Side-chain swaps in a minibinder against MobA

The target is molybdopterin-guanine dinucleotide biosynthesis protein MobA, from Pseudomonadota.

Target sequence: MIQGILLAAGQGQRFDPSGEKDKLLQLRADSGKPVLWHSGSAMSKVLPDTLAVVQGHQPGRVHCLFDAGCEVLISPEAQQGMGSALAAAVKHCLEKKPGITGFVISLGDMPWLPVEAIALVHAELSKVSAQELHAVAPYFQGKRGHPVGLTRTWAGSLLALQGDIGAKNLLRAANMLPIEWPTADVLQDVDVPEDLNYSSRRD

Starting binder: SEKEKRKINYYYLIGRSFLRANYSSKEAVYEFAKRLIEFFKKKIDKKYYLDFIKEILSKLADKYGVDFYEDEELKKLLN

Backbone model:
Amino acid sequence: MIQGILLAAGQGQRFDPSGEKDKLLQLRADSGKPVLWHSGSAMSKVLPDTLAVVQGHQPGRVHCLFDAGCEVLISPEAQQGMGSALAAAVKHCLEKKPGITGFVISLGDMPWLPVEAIALVHAELSKVSAQELHAVAPYFQGKRGHPVGLTRTWAGSLLALQGDIGAKNLLRAANMLPIEWPTADVLQDVDVPEDLNYSSRRD
Amino acid sequence: SEKEKRKINYYYLIGRSFLRANYSSKEAVYEFAKRLIEFFKKKIDKKYYLDFIKEILSKLADKYGVDFYEDEELKKLLN
């Protein structure tokens, strides 16, 4: 079974230096729903057992993630960076479900990520043996987007991640199979308040 | 007021969701308990959150086999 992982422990310092506003709980302008609800809901629609990782610093994130259909892992290790958060999630998942064949990994600050992009990455992973060293992600205009799909053979490398440094190097070295995606939706995160007004998908 | 009741009930729903969450270790349970108290302290009056928080923490203590009063910081936060 392929496991969804949603990294949702980021502090959002650039969004609100005061720390009073949680960027993941701010509302997407066009929907009136929280950023994290959208990112969690898109993942849980394709991968119902998606495990979202939080540092435990914002109780509202936990509630929001359950409302979005995710499971939640509270991990102090996530304080050390994205690599540490991902390693903790993989460890927890493998302890609970040793039969996992692959991982679909995304970020909590990407509320415009299309369900179809997640479904395509999931489908690509489902085509290959869990014993193959395989990696897949959507791309827009040469830039790697999310989610990232990794077969089970990546588990040792994922478990070894610490801080932020290893995660970037791992993904760069993964030799990603690109899935061409026609819009920036697979790249767009929320970093500053103006990003909440991003207009995805031309209807 | 009705608006204040809705706010308090919302935070109670948030608090109960932590009984559903997974924790990476007993240390995660202790650390989160501190964050939960600090969160509620900023949002609603102590008369609404203290007994509620103690109820949640009692259930977590039973579930994970921990004693929150062994932690000096938590002891201070719980009075």

All structures and outcomes described here are computational predictions, not measurements.

Step 1 makes the swaps L13S/A21L/A28F in the binder, and the result is expected to be a far weaker binder. In the starting design, L13 in helix 1 only grazes target H63, A21 in the following loop sits against target F66, V72 and I74, and A28 in helix 2 rests on target P76. The variant has no reliable placement on the target. Enlarging closely packed alanines may cause crowding, but no single swap can be blamed. The starting design is kept.

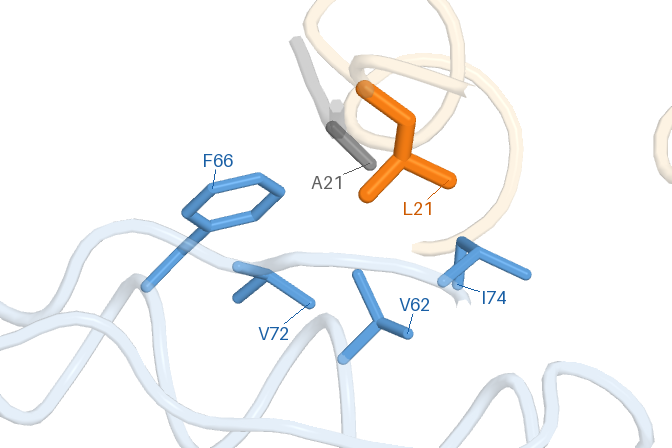
A21L beside target V62, F66, V72 and I74, with the old side chain in gray, the new one in orange and target residues in blue. Only one of the repeated predictions is pictured each time, with dashes for its possible hydrogen bonds; the text counts only contacts that most of the models share.

Step 2 tries S17N in helix 1, which comes out ahead in the prediction. Serine lies against target H63 and F66, while asparagine keeps the F66 contact and forms a hydrogen bond to H63. Its longer side chain probably brings a polar group within reach of the histidine ring. S17N is carried forward.

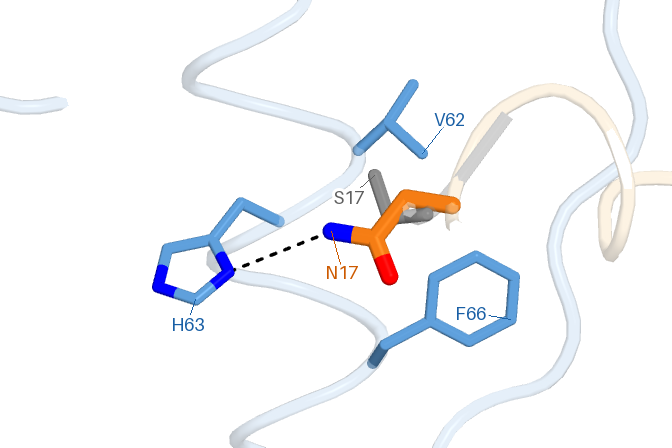
S17N with target V62, H63 and F66.

With L13M/F18T/Y23K/R35I, step 3 gives a design much less likely to bind, by the model. Beforehand, binder F18 in helix 1 covers target H57, P59, V62 and I74, and binder L13, Y23 and R35 touch target H63, I74 and H57, respectively. Afterward, no dependable complex is predicted. Stripping aromatic rings from a largely nonpolar patch is a plausible cause, though the swaps are not tested separately. None is kept.

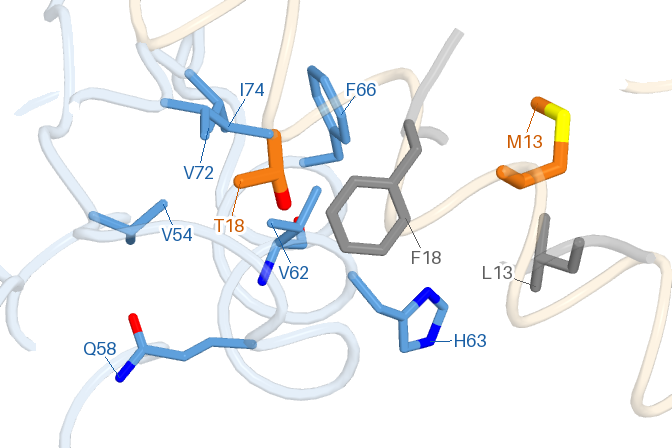
F18T and L13M, laid onto the earlier design's pose, near target V62, H63, F66 and I74.

In step 4, N17V is computed to be unfavorable. Valine makes nonpolar contact with target V62 and F66, but its side chain cannot form asparagine's hydrogen bond to target H63. Together with step 2, this suggests that a polar group of the right reach is worth more here than added hydrophobic surface. The binder keeps N17.

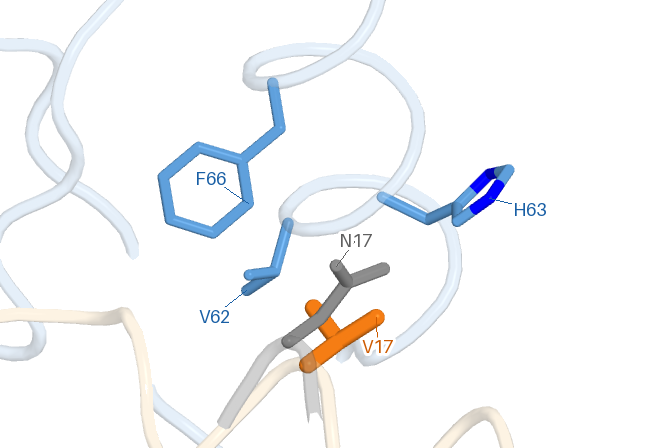
N17V with target V62, H63 and F66.

Step 5 combines L13Y/Y23H/S24R/F39W and falls far behind in the prediction. In the best design so far, loop residue S24 makes a backbone hydrogen bond with target I74, touches target S75 and hydrogen-bonds to target E77, while F39 in helix 2 lies on target P59. The model cannot place the variant with confidence. Arginine might seem a natural partner for a glutamate, but it may be too long for the space serine fills. The new rings at 13, 23 and 39 could equally be responsible, and the whole set is dropped.

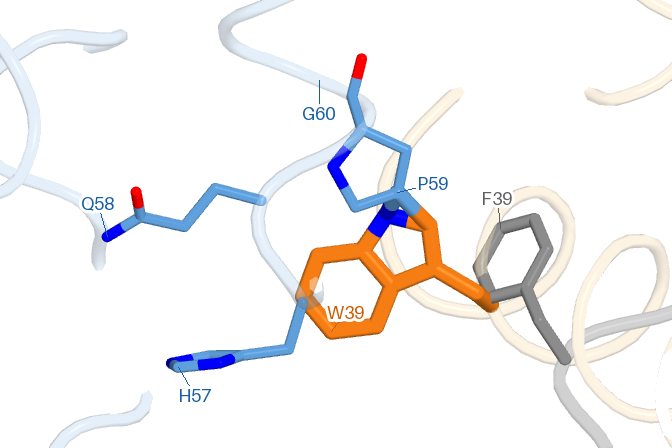
F39W with target H57, Q58, P59 and G60.

Step 6 tests A21W alone, and a far weaker binder is expected. The alanine's methyl group tucks against target V72 and I74, and with tryptophan there, no convincing bound arrangement emerges. The likely reason is size: the neighboring binder residue, N22, pairs its backbone with that same target strand, and a bulky ring could hold the chains apart. Alanine stays.

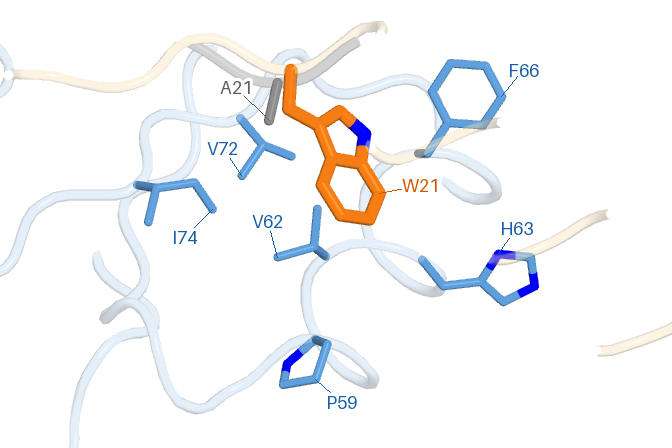
A21W among target V62, F66, V72 and I74.

Step 7 introduces Y12H/L13G/N22S, which comes out about level in the prediction. Position 12 in helix 1 has no lasting target contact with either side chain, and glycine at 13 gives up leucine's contact with target H63. In the loop, serine loses asparagine's packing against target L73 and H92 and its extra hydrogen bond to the backbone of target V72. The backbone-to-backbone bonds with target V72 and I74 survive, which suggests that position 22 contributes mainly through its main chain. The best design so far is unchanged.

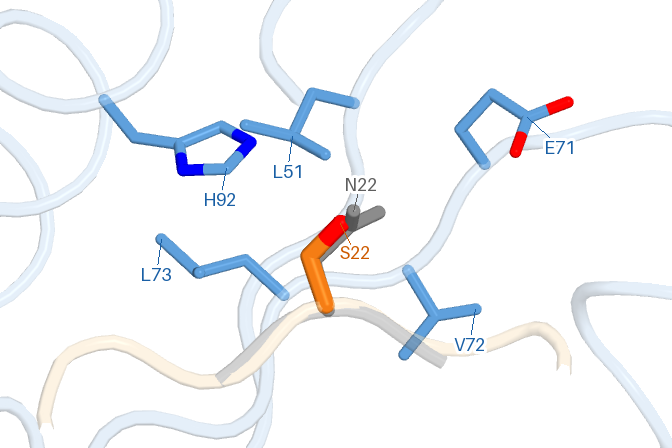
N22S with target E71, V72, L73 and H92.

The swaps of step 8, R20F/S24V/R35E/F39L, are computed to be strongly unfavorable. Before them, R20 at the end of helix 1 leans on target F66, and binder S24, R35 and F39 meet target E77, H57 and P59, respectively. Valine lacks serine's hydroxyl, and removing arginines while adding glutamate makes the binder more negative. Either could matter, but the variant yields no trustworthy complex to inspect. It is set aside.

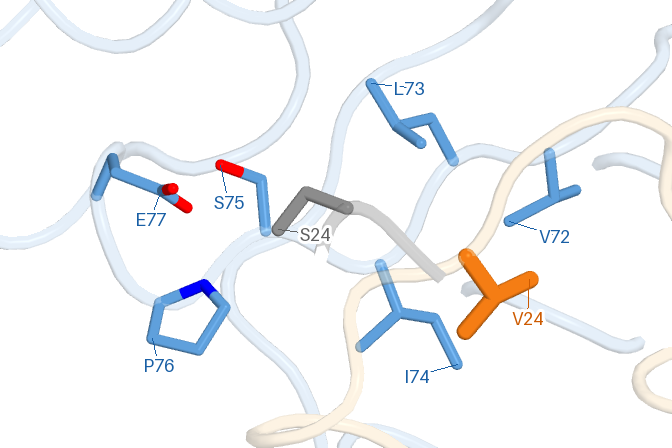
S24V, laid onto the earlier design's pose, beside target I74, S75, P76 and E77.

Step 9 makes I14V/Y23F/R35N, and this design is expected to be a stronger binder. In helix 1, position 14 moves its contact from target P59 to H63. In the loop, phenylalanine lies on target I74 as tyrosine did, so the hydroxyl appears dispensable. In helix 2, where arginine simply rested against target H57, asparagine hydrogen-bonds to the backbone of target G56 and fits against G56, H57 and P59. A short amide plausibly suits this exposed loop backbone, though the gain belongs to the swaps as a group.

Contacts also shift elsewhere. Binder Y10 gains a hydrogen bond to target H63 as binder N17 loses its own, and binder R20 forms a salt bridge with target E71. All three swaps are carried forward.

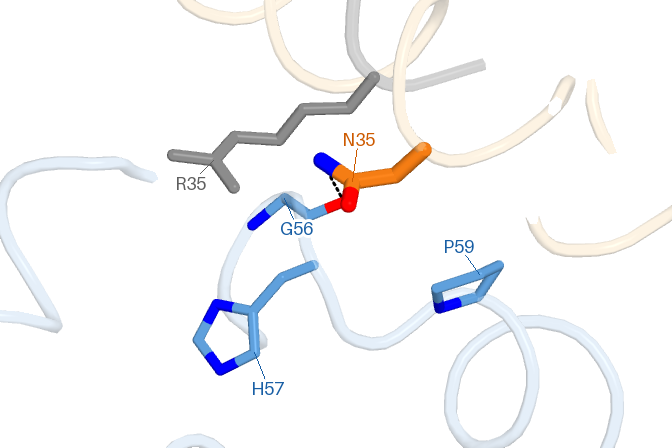
R35N with target G56, H57 and P59.

In step 10, F32Y in helix 2 makes the design more likely to bind, by the model. Both rings contact target G56, P59, V62 and I74, and the new hydroxyl shows no hydrogen bond to the target, so the local contacts do not explain the gain. A small resettling of helix 1 may contribute: binder V14 reaches target P59 and binder N17 reaches target V62, while binder F18 leaves both. Binder Y10 now touches target H63 without a hydrogen bond. F32Y joins the best design so far.

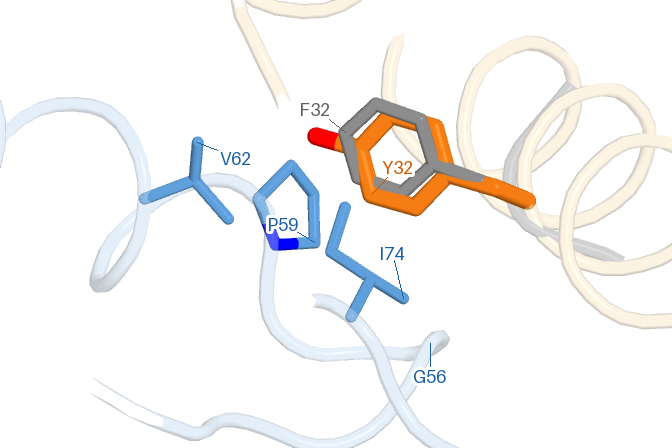
F32Y with target G56, P59, V62 and I74.

Step 11 tries Y10Q/N17A/A21V/L36K and comes out far behind in the prediction. Glutamine at 10, in helix 1, loses touch with target H63. Binder N17, which by now hydrogen-bonds to target H63 again and contacts V62 and F66, gives way to an alanine that only brushes F66. Valine at 21 adds contact with target V72, but lysine at 36, in helix 2, loses leucine's hold on target P59, as do binder V14 and Y32. The combined loss of grip on the target helix probably accounts for the result. The swaps are discarded.

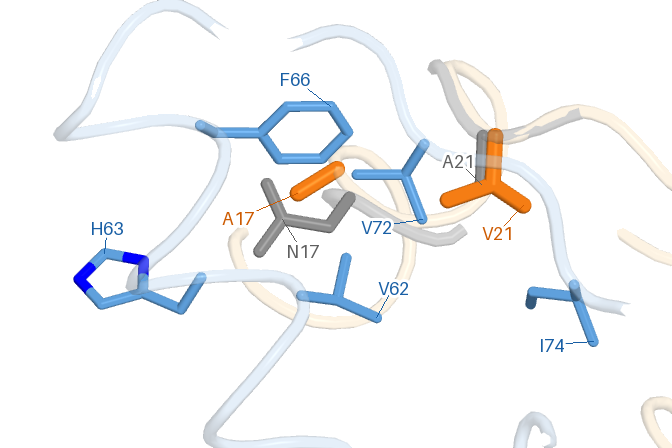
A21V and N17A with target V62, H63, F66, V72 and I74.

Step 12 brings in Y12H/L13G/N22S/F39Y, a set computed to be favorable. Position 12 still has no stable target contact, and position 13 skims target H63 before and after. Binder S22 keeps the backbone pairing with target V72 and I74 and the contact with L73, while giving up target H92 and the extra bond to V72. Tyrosine at 39 rests on target P59, as phenylalanine did. Because the first three swaps were neutral in step 7, F39Y is a tempting explanation, but the rest of the binder has changed since then, and the contacts reveal no clear cause. All four are carried forward.

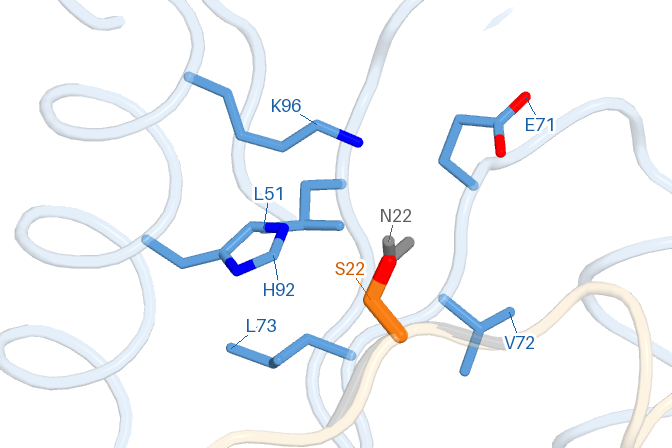
N22S with target V72, L73, H92 and K96.

After Y10R/N17V/S22Y/N35Y in step 13, the design is expected to be a much weaker binder. Tyrosine at 22 keeps the backbone pairing, spreads across target E71, L73, H92 and K96, and hydrogen-bonds to K96. However, arginine at 10 leaves target H63, valine at 17 loses the hydrogen bond to that histidine, and tyrosine at 35 loses the bond to target G56, touching only H57. New contacts at one site apparently cannot repay the losses at the others, a reading consistent with N17V in step 4. Nothing is kept.

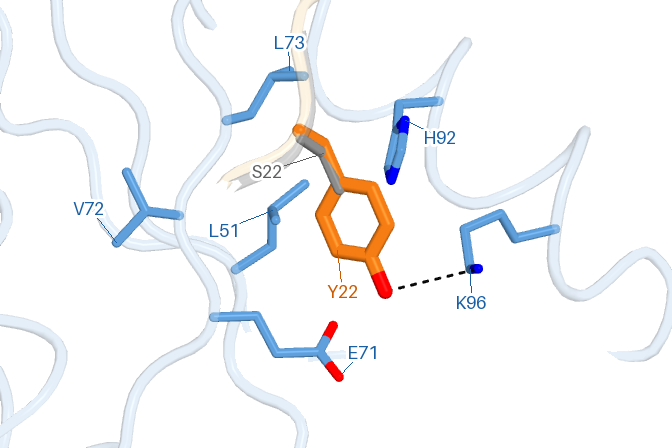
S22Y with target E71, L73, H92 and K96.

Step 14 makes E31D/K59E/N79E, leaving the design far less likely to bind, by the model. These binder positions lie in helix 2, in helix 3 and at the C-terminus, and none holds a target contact before or after. The interface shifts nonetheless: binder Y10, V14 and N17 lose their packing against target H63, P59 and V62, respectively, while binder F18 moves onto those residues. Added negative charge might act at a distance, but direct contacts offer no explanation. The best design so far stands.

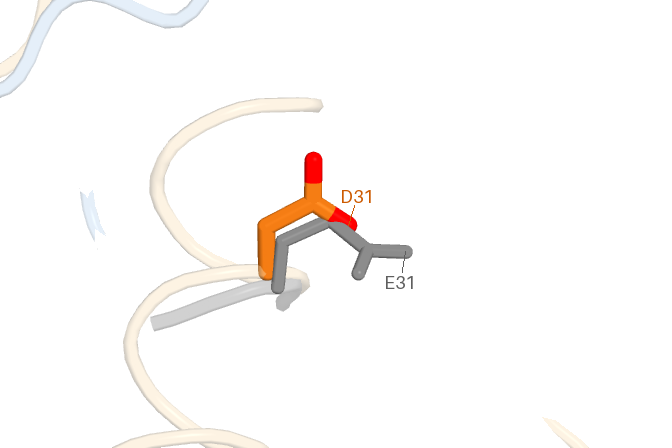
E31D, with no target residue close enough to be drawn.

Step 15 tests K3E near the start of helix 1, and it is computed to be highly unfavorable. Neither side chain stays in contact with the target. Even so, binder V14, N17 and A21 lose contact with target P59, V62 and F66, respectively, and binder F18 again settles on target P59 and V62. The resemblance to step 14 suggests an effect of charge or a shift in the modelled pose, though the cause remains uncertain. Lysine stays.

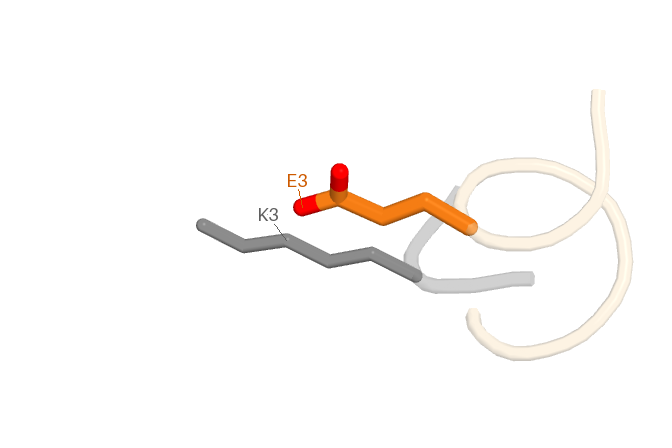
K3E, with the old binder laid onto the new pose and no target residue close enough to be drawn.

The best design overall is the one from step 12, carrying Y12H/L13G/I14V/S17N/N22S/Y23F/F32Y/R35N/F39Y. It is expected to be a far stronger binder than the start, and its interface is predicted with confidence.

Final binder: SEKEKRKINYYHGVGRNFLRASFSSKEAVYEYAKNLIEYFKKKIDKKYYLDFIKEILSKLADKYGVDFYEDEELKKLLN

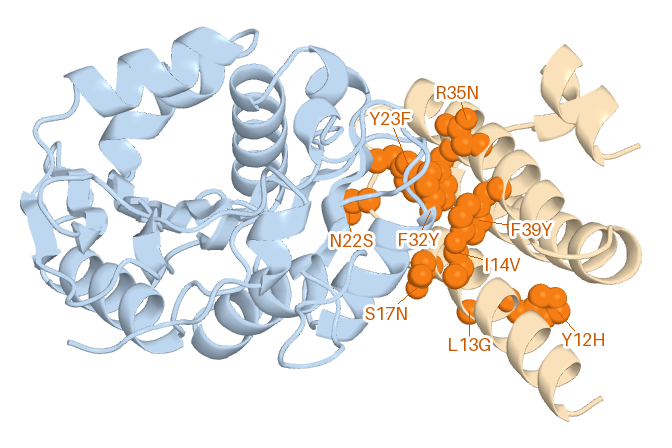
The whole final complex, with the target in pale blue, the binder in pale orange and side chains that differ from the start as orange spheres.

Against this surface of MobA, the predictions favor a binder loop that pairs with the target strand at V72 and I74 through the backbones of binder positions 22 and 24. The favored loop has a small alanine at 21, an aromatic ring at 23 over target I74, and a serine at 24 that bonds to target E77. Position 22 accepts asparagine or serine.

On the binder helices, the predictions favor short amides at 17, facing target H63, and at 35, facing the backbone of target G56, with tyrosine at 32 over target G56, P59 and I74. Binder Y10, V14, L36 and Y39 supply aromatic and aliphatic packing around target P59 and H63, while binder R20 and A28 cover target F66 and P76. The preferences at 17, 21 and 32 rest on single swaps, and the others are less certain. The predictions argue against bulk at 21, a nonpolar side chain at 17 and, more tentatively, added negative charge, even away from the interface.